Scientist: The target is a DRBM domain-containing protein from Marasmiineae: MPANNANNVGTSGLNNYLQGKNRLDAVSWVESRSGPPNDPTWTMTCKIDGEVRGIGTGSQKHVAKDAAANQVLAYLKG

The starting nanobody, numbered sequentially, is: EVQLVESGGGLVQPGGSLRLSCAASGRTSPMAANGWFRQAPGKGRELVASIPDDGSGTYYPDSVEGRFTISRDNAKRMVYLQMNSLRAEDTAVYYCAAVVDNPSGSGYYYWGQGTQVTVSS

Predicted starting complex, target first:
Amino acid sequence: MPANNANNVGTSGLNNYLQGKNRLDAVSWVESRSGPPNDPTWTMTCKIDGEVRGIGTGSQKHVAKDAAANQVLAYLKG
Amino acid sequence: EVQLVESGGGLVQPGGSLRLSCAASGRTSPMAANGWFRQAPGKGRELVASIPDDGSGTYYPDSVEGRFTISRDNAKRMVYLQMNSLRAEDTAVYYCAAVVDNPSGSGYYYWGQGTQVTVSS
């Protein structure tokens, strides 16, 4: 069975990483929708300990959230 | 309200460099983070760089890492994108963005109008 990378990327990957460090309480999210009313952009901002560490956009909220989570993962693992 | 104006776009040959600038004006609410996004014709808007207000943890997707550098100058309220080793696939409209925290709730995103970057021989 090929490995499922969902557990180490995106929102699931971030939650798994932080849960493994007992630090789920460090994460918080700010969501916003912007742009023209007929073509909105979803923006998800992920904070760790109150500081912005990830920013993602997309036509759908979950896409934006996963993109932001990948940035946070890169920050935390770097 | 924050207003963002991009500048510095233009036509450049492959392998060339370009520096984009983004001037923030309006209310002096602190920008919690800044980003540069791009949108090529027929494609979605994608993040190419972000920088939090404390300067730690800049982010770049693989497609531009090592070639693009985001920076900000808080005193001048400027955000920059240095683009090196440009390729034809970097051709897009580039947008500056700012995240501003709202004391009563969610944050806000503000967007500039965009500046065209064209990489062509």
């Amino acid at each position: 069975m090929p490995a499922n990378n969902a557990n180490n990327v995106g929102t699931s990957g971030l939650n798994n990483y932080l849960q493994g460090k007992n630090r789920l309480d460090a994460v918080s999210w700010v969501e916003s929708r912007s742009g023209p009313p007929n073509d909105p952009t979803w923006t998800m901002t992920c904070k760790i300990d109150g500081e912005v560490r990830g920013i993602g956009t997309g036509s759908q909220k979950h896409v934006a959230k996963d993109a932001a989570a990948n940035q946070v993962l890169a920050y935390l693992k770097g | 309200e924050v207003q963002l104006v991009e500048s510095g776009g233009g036509l450049v040959q492959p392998g060339g460099s370009l520096r984009l600038s983004c001037a923030a004006s309006g209310r002096t609410s602190p920008m919690a983070a800044n980003g540069w996004f791009r949108q090529a014709p027929g494609k979605g808007r994608e993040l190419v760089a972000s920088i939090p207000d404390d300067g730690s943890g800049t982010y770049y997707p693989d497609s531009v890492e090592g070639r693009f550098t985001i920076s900000r100058d808080n005193a001048k309220r400027m955000v920059y994108l240095q683009m090196n080793s440009l390729r034809a696939e970097d051709t897009a409209v580039y947008y500056c963005a700012a995240v501003v925290d709202n004391p009563s709730g969610s944050g806000y995103y503000y967007w500039g109008q965009g500046t065209q970057v064209t990489v062509s021989s």

Colleague: All structures and effects on binding here are computed estimates, untested by experiment.

Scientist: Is G107V+Y109W an upgrade over the starting nanobody?

Colleague: Yes, a large predicted upgrade, and it becomes the running best. The start has no reliable docking position. Now, in CDR3, V107 rests on target V30 and T45, while W109 covers target T43, I55 and G56 and hydrogen-bonds to T45. Both offer nonpolar surface that plausibly suits these strand residues, though their contributions can't be separated.

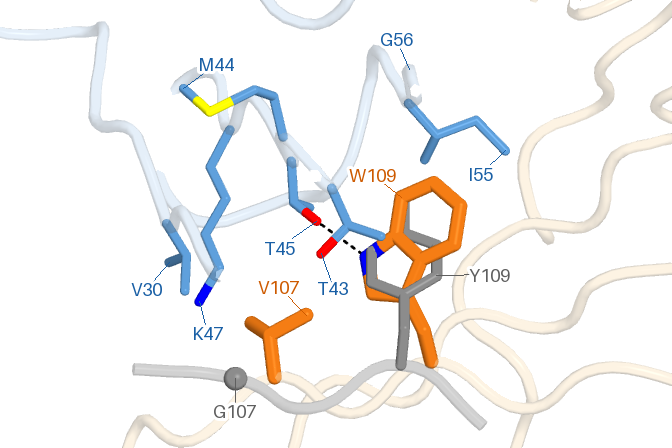
G107V and Y109W near target V30, T43, T45 and I55, with old side chains gray, new ones orange and target residues blue. Each close-up shows one of several predicted models, with close polar atoms joined by dashes; some don't hold up in repeat predictions, and the text doesn't count them.

Scientist: Would P52Y+V107S tighten or loosen the grip?

Colleague: Loosen it sharply, the prediction says, leaving no dependable pose. P52 in CDR2 only grazes target V52 and R53, and tyrosine may be too bulky there. Serine also gives up the nonpolar branch that V107 lays on target V30 and T45.

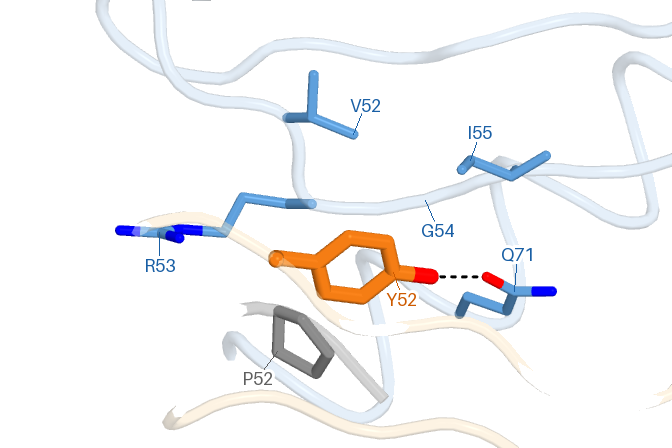
P52Y beside target V52 and R53.

Scientist: Consider V99F+D101F. Does it raise, lower or preserve binding?

Colleague: It lowers predicted binding greatly, and the placement becomes uncertain. In CDR3, V99 sits against target I55, while D101 touches target V52 and forms a salt bridge with K47. Phenylalanine cannot pair with that charge, and two rings may crowd the site.

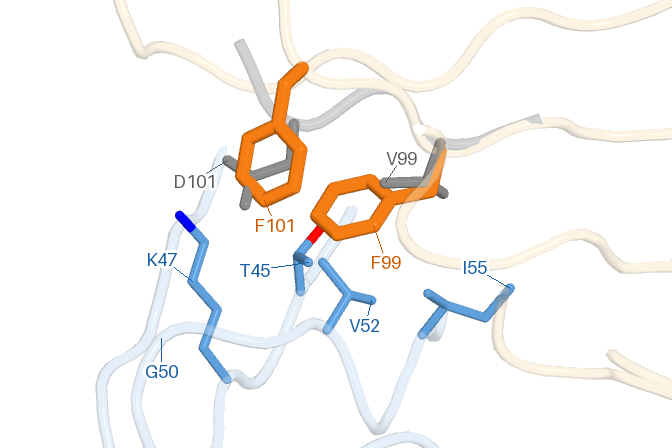
V99F and D101F, overlaid on the earlier pose, near target K47, V52 and I55.

Scientist: Would S56T+V99K hurt the grip?

Colleague: Yes, modelled binding is far weaker, with no convincing pose. S56 in CDR2 hydrogen-bonds to target R53, and threonine at least keeps a hydroxyl. I suspect the lysine more, since it puts a charge where valine meets the greasy target I55.

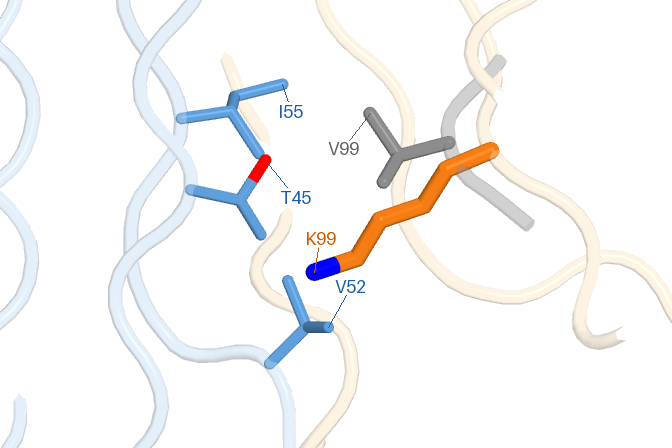
V99K, overlaid on the earlier pose, near target T45, V52 and I55.

Scientist: Does the S104E+S106E mutant lose affinity?

Colleague: No, it gains predicted affinity and becomes the running best. Neither CDR3 position touches the target consistently, before or after, and D101 even loses contact with target V52. The contacts don't explain this gain.

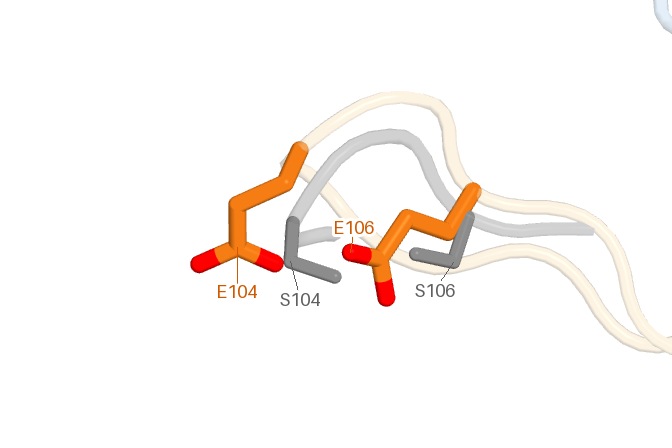
S104E and S106E, with no target residue close enough to draw.

Scientist: Would P30S+G57R likely compromise the hold?

Colleague: Yes, the predicted hold is weaker. Position 30 in CDR1 makes no lasting contact either way. In CDR2, R57 reaches target A74, which glycine did not. D101 also regains target V52, and the G105 backbone hydrogen-bonds to target K47. Added contacts don't account for a decline; losing proline's rigidity might.

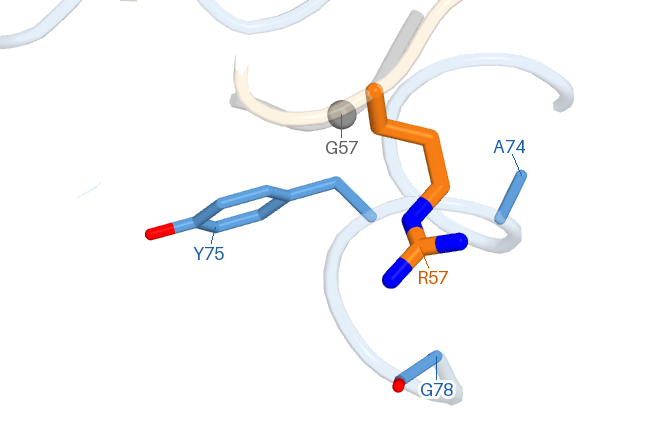
G57R near target A74, Y75 and G78.

Scientist: Is A32F+N34Y+P52Q an upgrade over the running best?

Colleague: No, a steep predicted downgrade. In CDR1, F32 lies on target V52 as alanine did, and Y34 skims target I55 as asparagine did. Q52 still just brushes target V52 and R53. The extra bulk finds no new partners, and binder D54 loses its salt bridge to target R53.

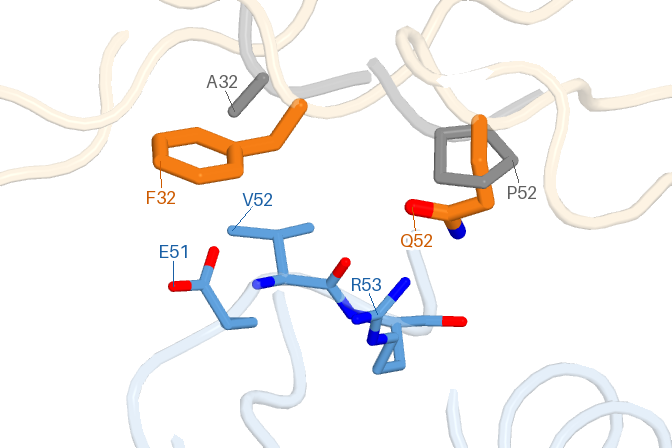
A32F and P52Q near target E51, V52 and R53.

Scientist: Would S50R+Y59W tighten or loosen the grip?

Colleague: Loosen it greatly in the model, which finds no reliable pose. In CDR2, S50 touches target I55 and hydrogen-bonds to Q71, while Y59 lies along the target helix at N70, Q71 and A74. Larger side chains may not fit where that strand and helix meet.

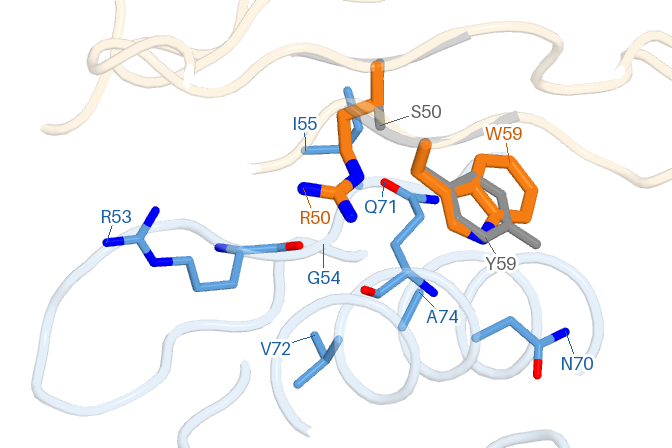
S50R and Y59W, overlaid on the earlier pose, near target I55, N70, Q71 and A74.

Scientist: Consider S50T+Y59S. Does it raise, lower or preserve binding?

Colleague: It lowers predicted binding steeply, again without a settled pose. Threonine keeps the hydroxyl that could meet target Q71 but adds a methyl, and serine removes the ring covering the helix. With both larger and smaller replacements faring badly, the original pair seems closely fitted.

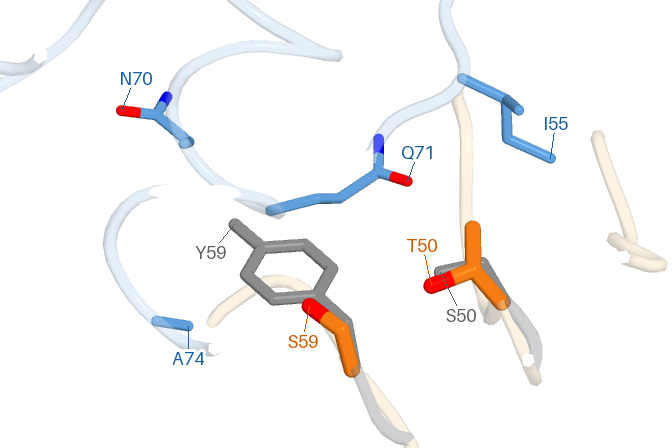
Y59S and S50T, overlaid on the earlier pose, near target I55, N70, Q71 and A74.

Scientist: Would N34V+W109R hurt the grip?

Colleague: Yes, it is expected to weaken binding severely, and the docking becomes unreliable. N34 has only a glancing contact with target I55. W109 has much more to lose, and a flexible, charged arginine probably can't replace its flat ring over target T43, I55 and G56.

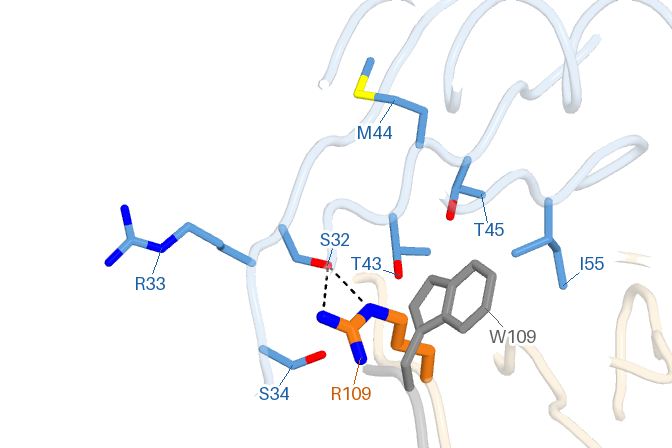
W109R near target T43, T45 and I55.

Scientist: Does the Y59H+G105T mutant lose affinity?

Colleague: Yes, much predicted affinity is lost, along with any trustworthy pose. Histidine offers the target helix a smaller, more polar ring than tyrosine. G105 hardly reaches target V30 and K47, but CDR3 may need its flexibility. Either edit could be responsible.

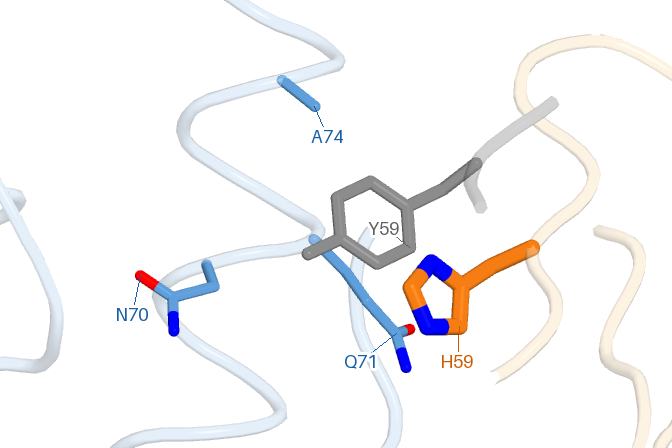
Y59H beside target N70, Q71 and A74.

Scientist: Would P52L+D54E+G57R likely compromise the hold?

Colleague: Unlikely; the predicted hold tightens, making this the running best. L52 packs against target R53 and Y75, where proline made only faint contact near R53. R57 also leans on target Y75 and hydrogen-bonds to its backbone. E54 rests against target R53 without aspartate's salt bridge.

Elsewhere, D101 loses its salt bridge to target K47, but the G105 backbone hydrogen-bonds to that lysine. W109 extends to target T57, and binder R45 trades packing there for a backbone hydrogen bond. Engaging target Y75 plausibly helps, but G57R also appeared in a poorer mutant, so no single edit gets the credit.

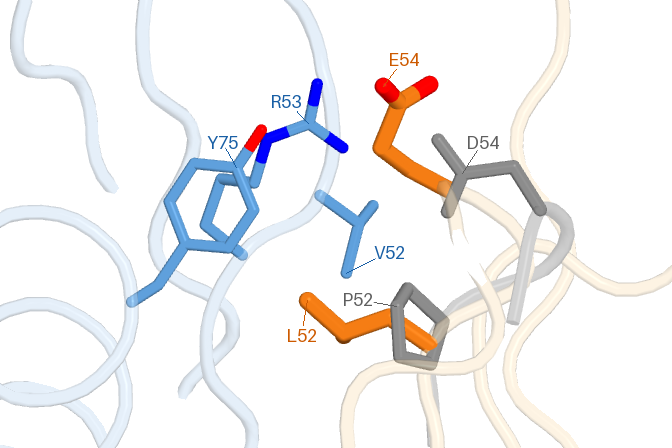
P52L and D54E near target V52, R53 and Y75.

Scientist: Is A33L+P103G an upgrade over the running best?

Colleague: No, a major predicted downgrade. In CDR1, A33 touches target I55, and leucine spreads onto V52 and G54 as well. Yet S50 loses target I55, W109 loses target G56, and G105 loses its hydrogen bond, although D101 recovers its salt bridge. Leucine may wedge the surfaces apart, or glycine may slacken CDR3 at position 103, which has no stable target contact.

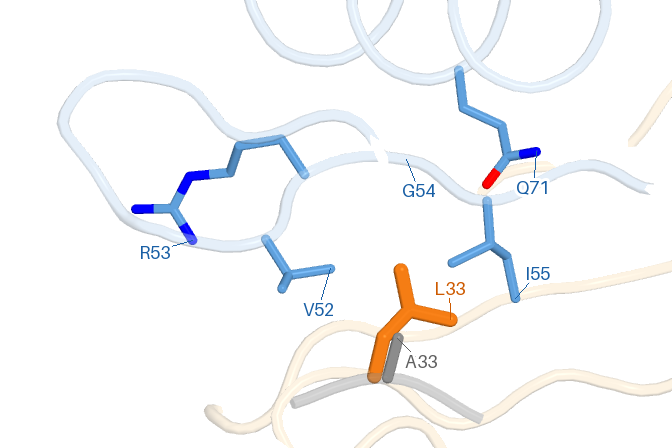
A33L near target V52, G54 and I55.

Scientist: Would P30S+W109T tighten or loosen the grip?

Colleague: Loosen it considerably, by prediction. Position 30 still has no partner. T109 only skims target T43 and I55, giving up tryptophan's broad cover and its hydrogen bond to T45. A33 and S50 slip off target I55, and L52 off target Y75. Salt bridges from binder D53 to target R53 and from D101 to target K47 apparently can't compensate.

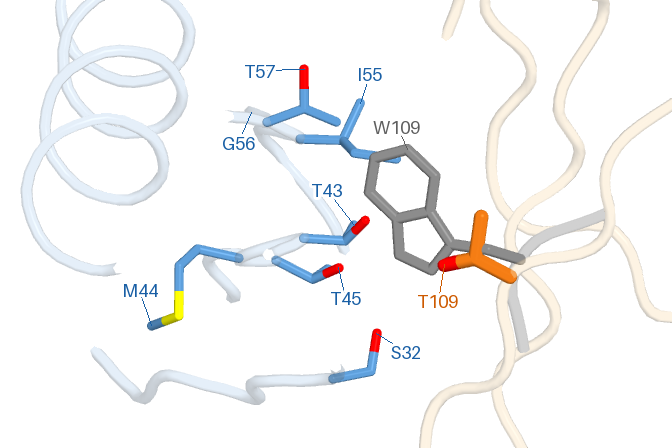
W109T near target T43, T45, I55, G56 and T57.

Scientist: Consider D53G+W109T. Does it raise, lower or preserve binding?

Colleague: It lowers computed binding greatly. Binder position 53 in CDR2 holds no regular contact as either residue. T109 again hardly meets the target, and A33 and S50 again leave target I55. The repeated pattern points toward the missing tryptophan.

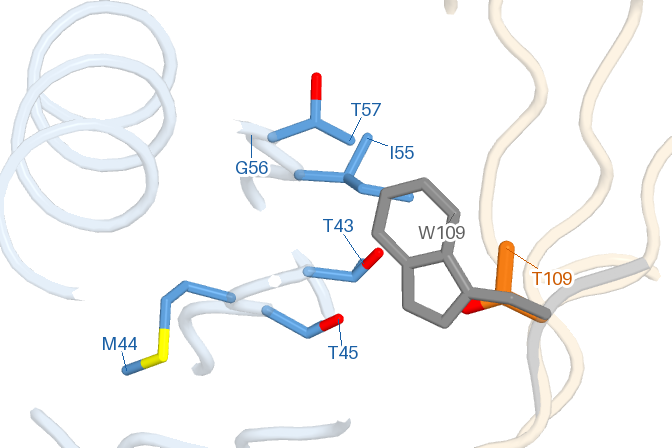
W109T beside target T43, T45 and I55.

Scientist: Would R57P+W109V hurt the grip?

Colleague: Yes, predicted binding drops a long way. P57 still touches target Y75 but cannot donate arginine's hydrogen bond. V109 keeps target T43 and I55 while losing G56, T57 and the bond to T45. A33 and S50 lose target I55 too, though V99 gains target V52 and D101 pairs with target K47.

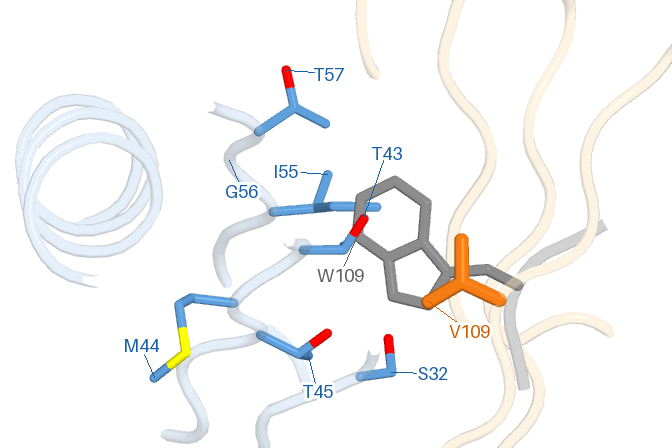
W109V near target T43, T45, I55, G56 and T57.

Scientist: Does the E54S+W109V mutant lose affinity?

Colleague: Yes, the predicted loss is large. S54 no longer reaches target R53. V109 again covers only target T43 and I55, and A33 and S50 come away from I55. Nonpolar character alone seems insufficient at 109; the ring's breadth probably helps seat the other loops.

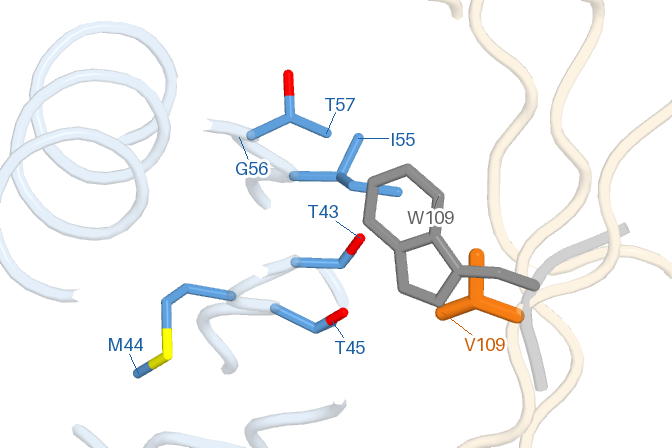
W109V beside target T43, T45 and I55.

Scientist: Would L52P+E54L likely compromise the hold?

Colleague: Yes, severely, according to the model. Restoring proline gives up leucine's packing on target R53 and Y75, while L54 leaves R53 and just grazes target E51. Target T57 loses its contacts with binder R45 and W109. R57 gains a hydrogen bond to the backbone of target A74 and D101 regains its salt bridge, but R57 seems to need suitable neighbours at 52 and 54.

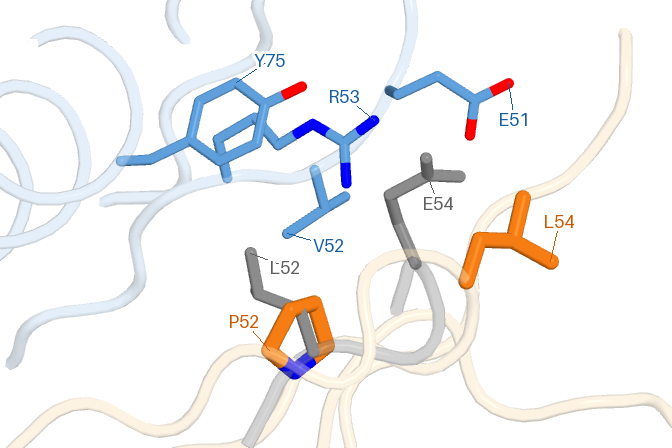
L52P and E54L near target E51, V52, R53 and Y75.

Scientist: Which design is best overall?

Colleague: The one carrying G107V+Y109W, S104E+S106E and P52L+D54E+G57R. Its predicted binding is far better than the start's, with moderate confidence in the interface. Its sequence is: EVQLVESGGGLVQPGGSLRLSCAASGRTSPMAANGWFRQAPGKGRELVASILDEGSRTYYPDSVEGRFTISRDNAKRMVYLQMNSLRAEDTAVYYCAAVVDNPEGEVYWYWGQGTQVTVSS

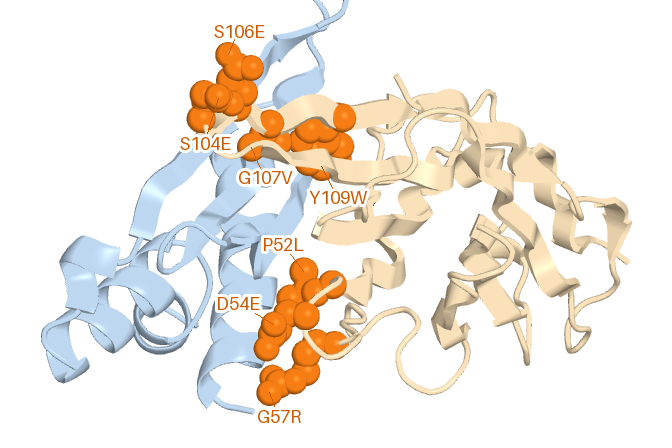
The final complex, with the target pale blue, the binder pale orange and side chains that differ from the start as orange spheres.

Scientist: What does this target want from a binder?

Colleague: The predictions favor covering its strands and the adjoining helix together. On the strands, that means a broad tryptophan at binder 109 over target T43, I55, G56 and T57, hydrogen-bonded to T45, with a nonpolar valine at 107. Target I55 is surrounded by compact binder residues, A33, S50 and V99, plus framework F37.

Along the helix, they favor binder S50 bonding to target Q71, an aromatic Y59 over target N70, Q71 and A74, and the combination of L52, E54 and R57 around target R53 and Y75. Glutamates at binder 104 and 106 are favored as a pair, for unclear reasons.

They disfavor shrinking 109 or 59, and adding bulk or positive charge beside target I55, though these lessons come from combined edits. Extra contacts or salt bridges alone don't signal better predicted binding when that central packing slips.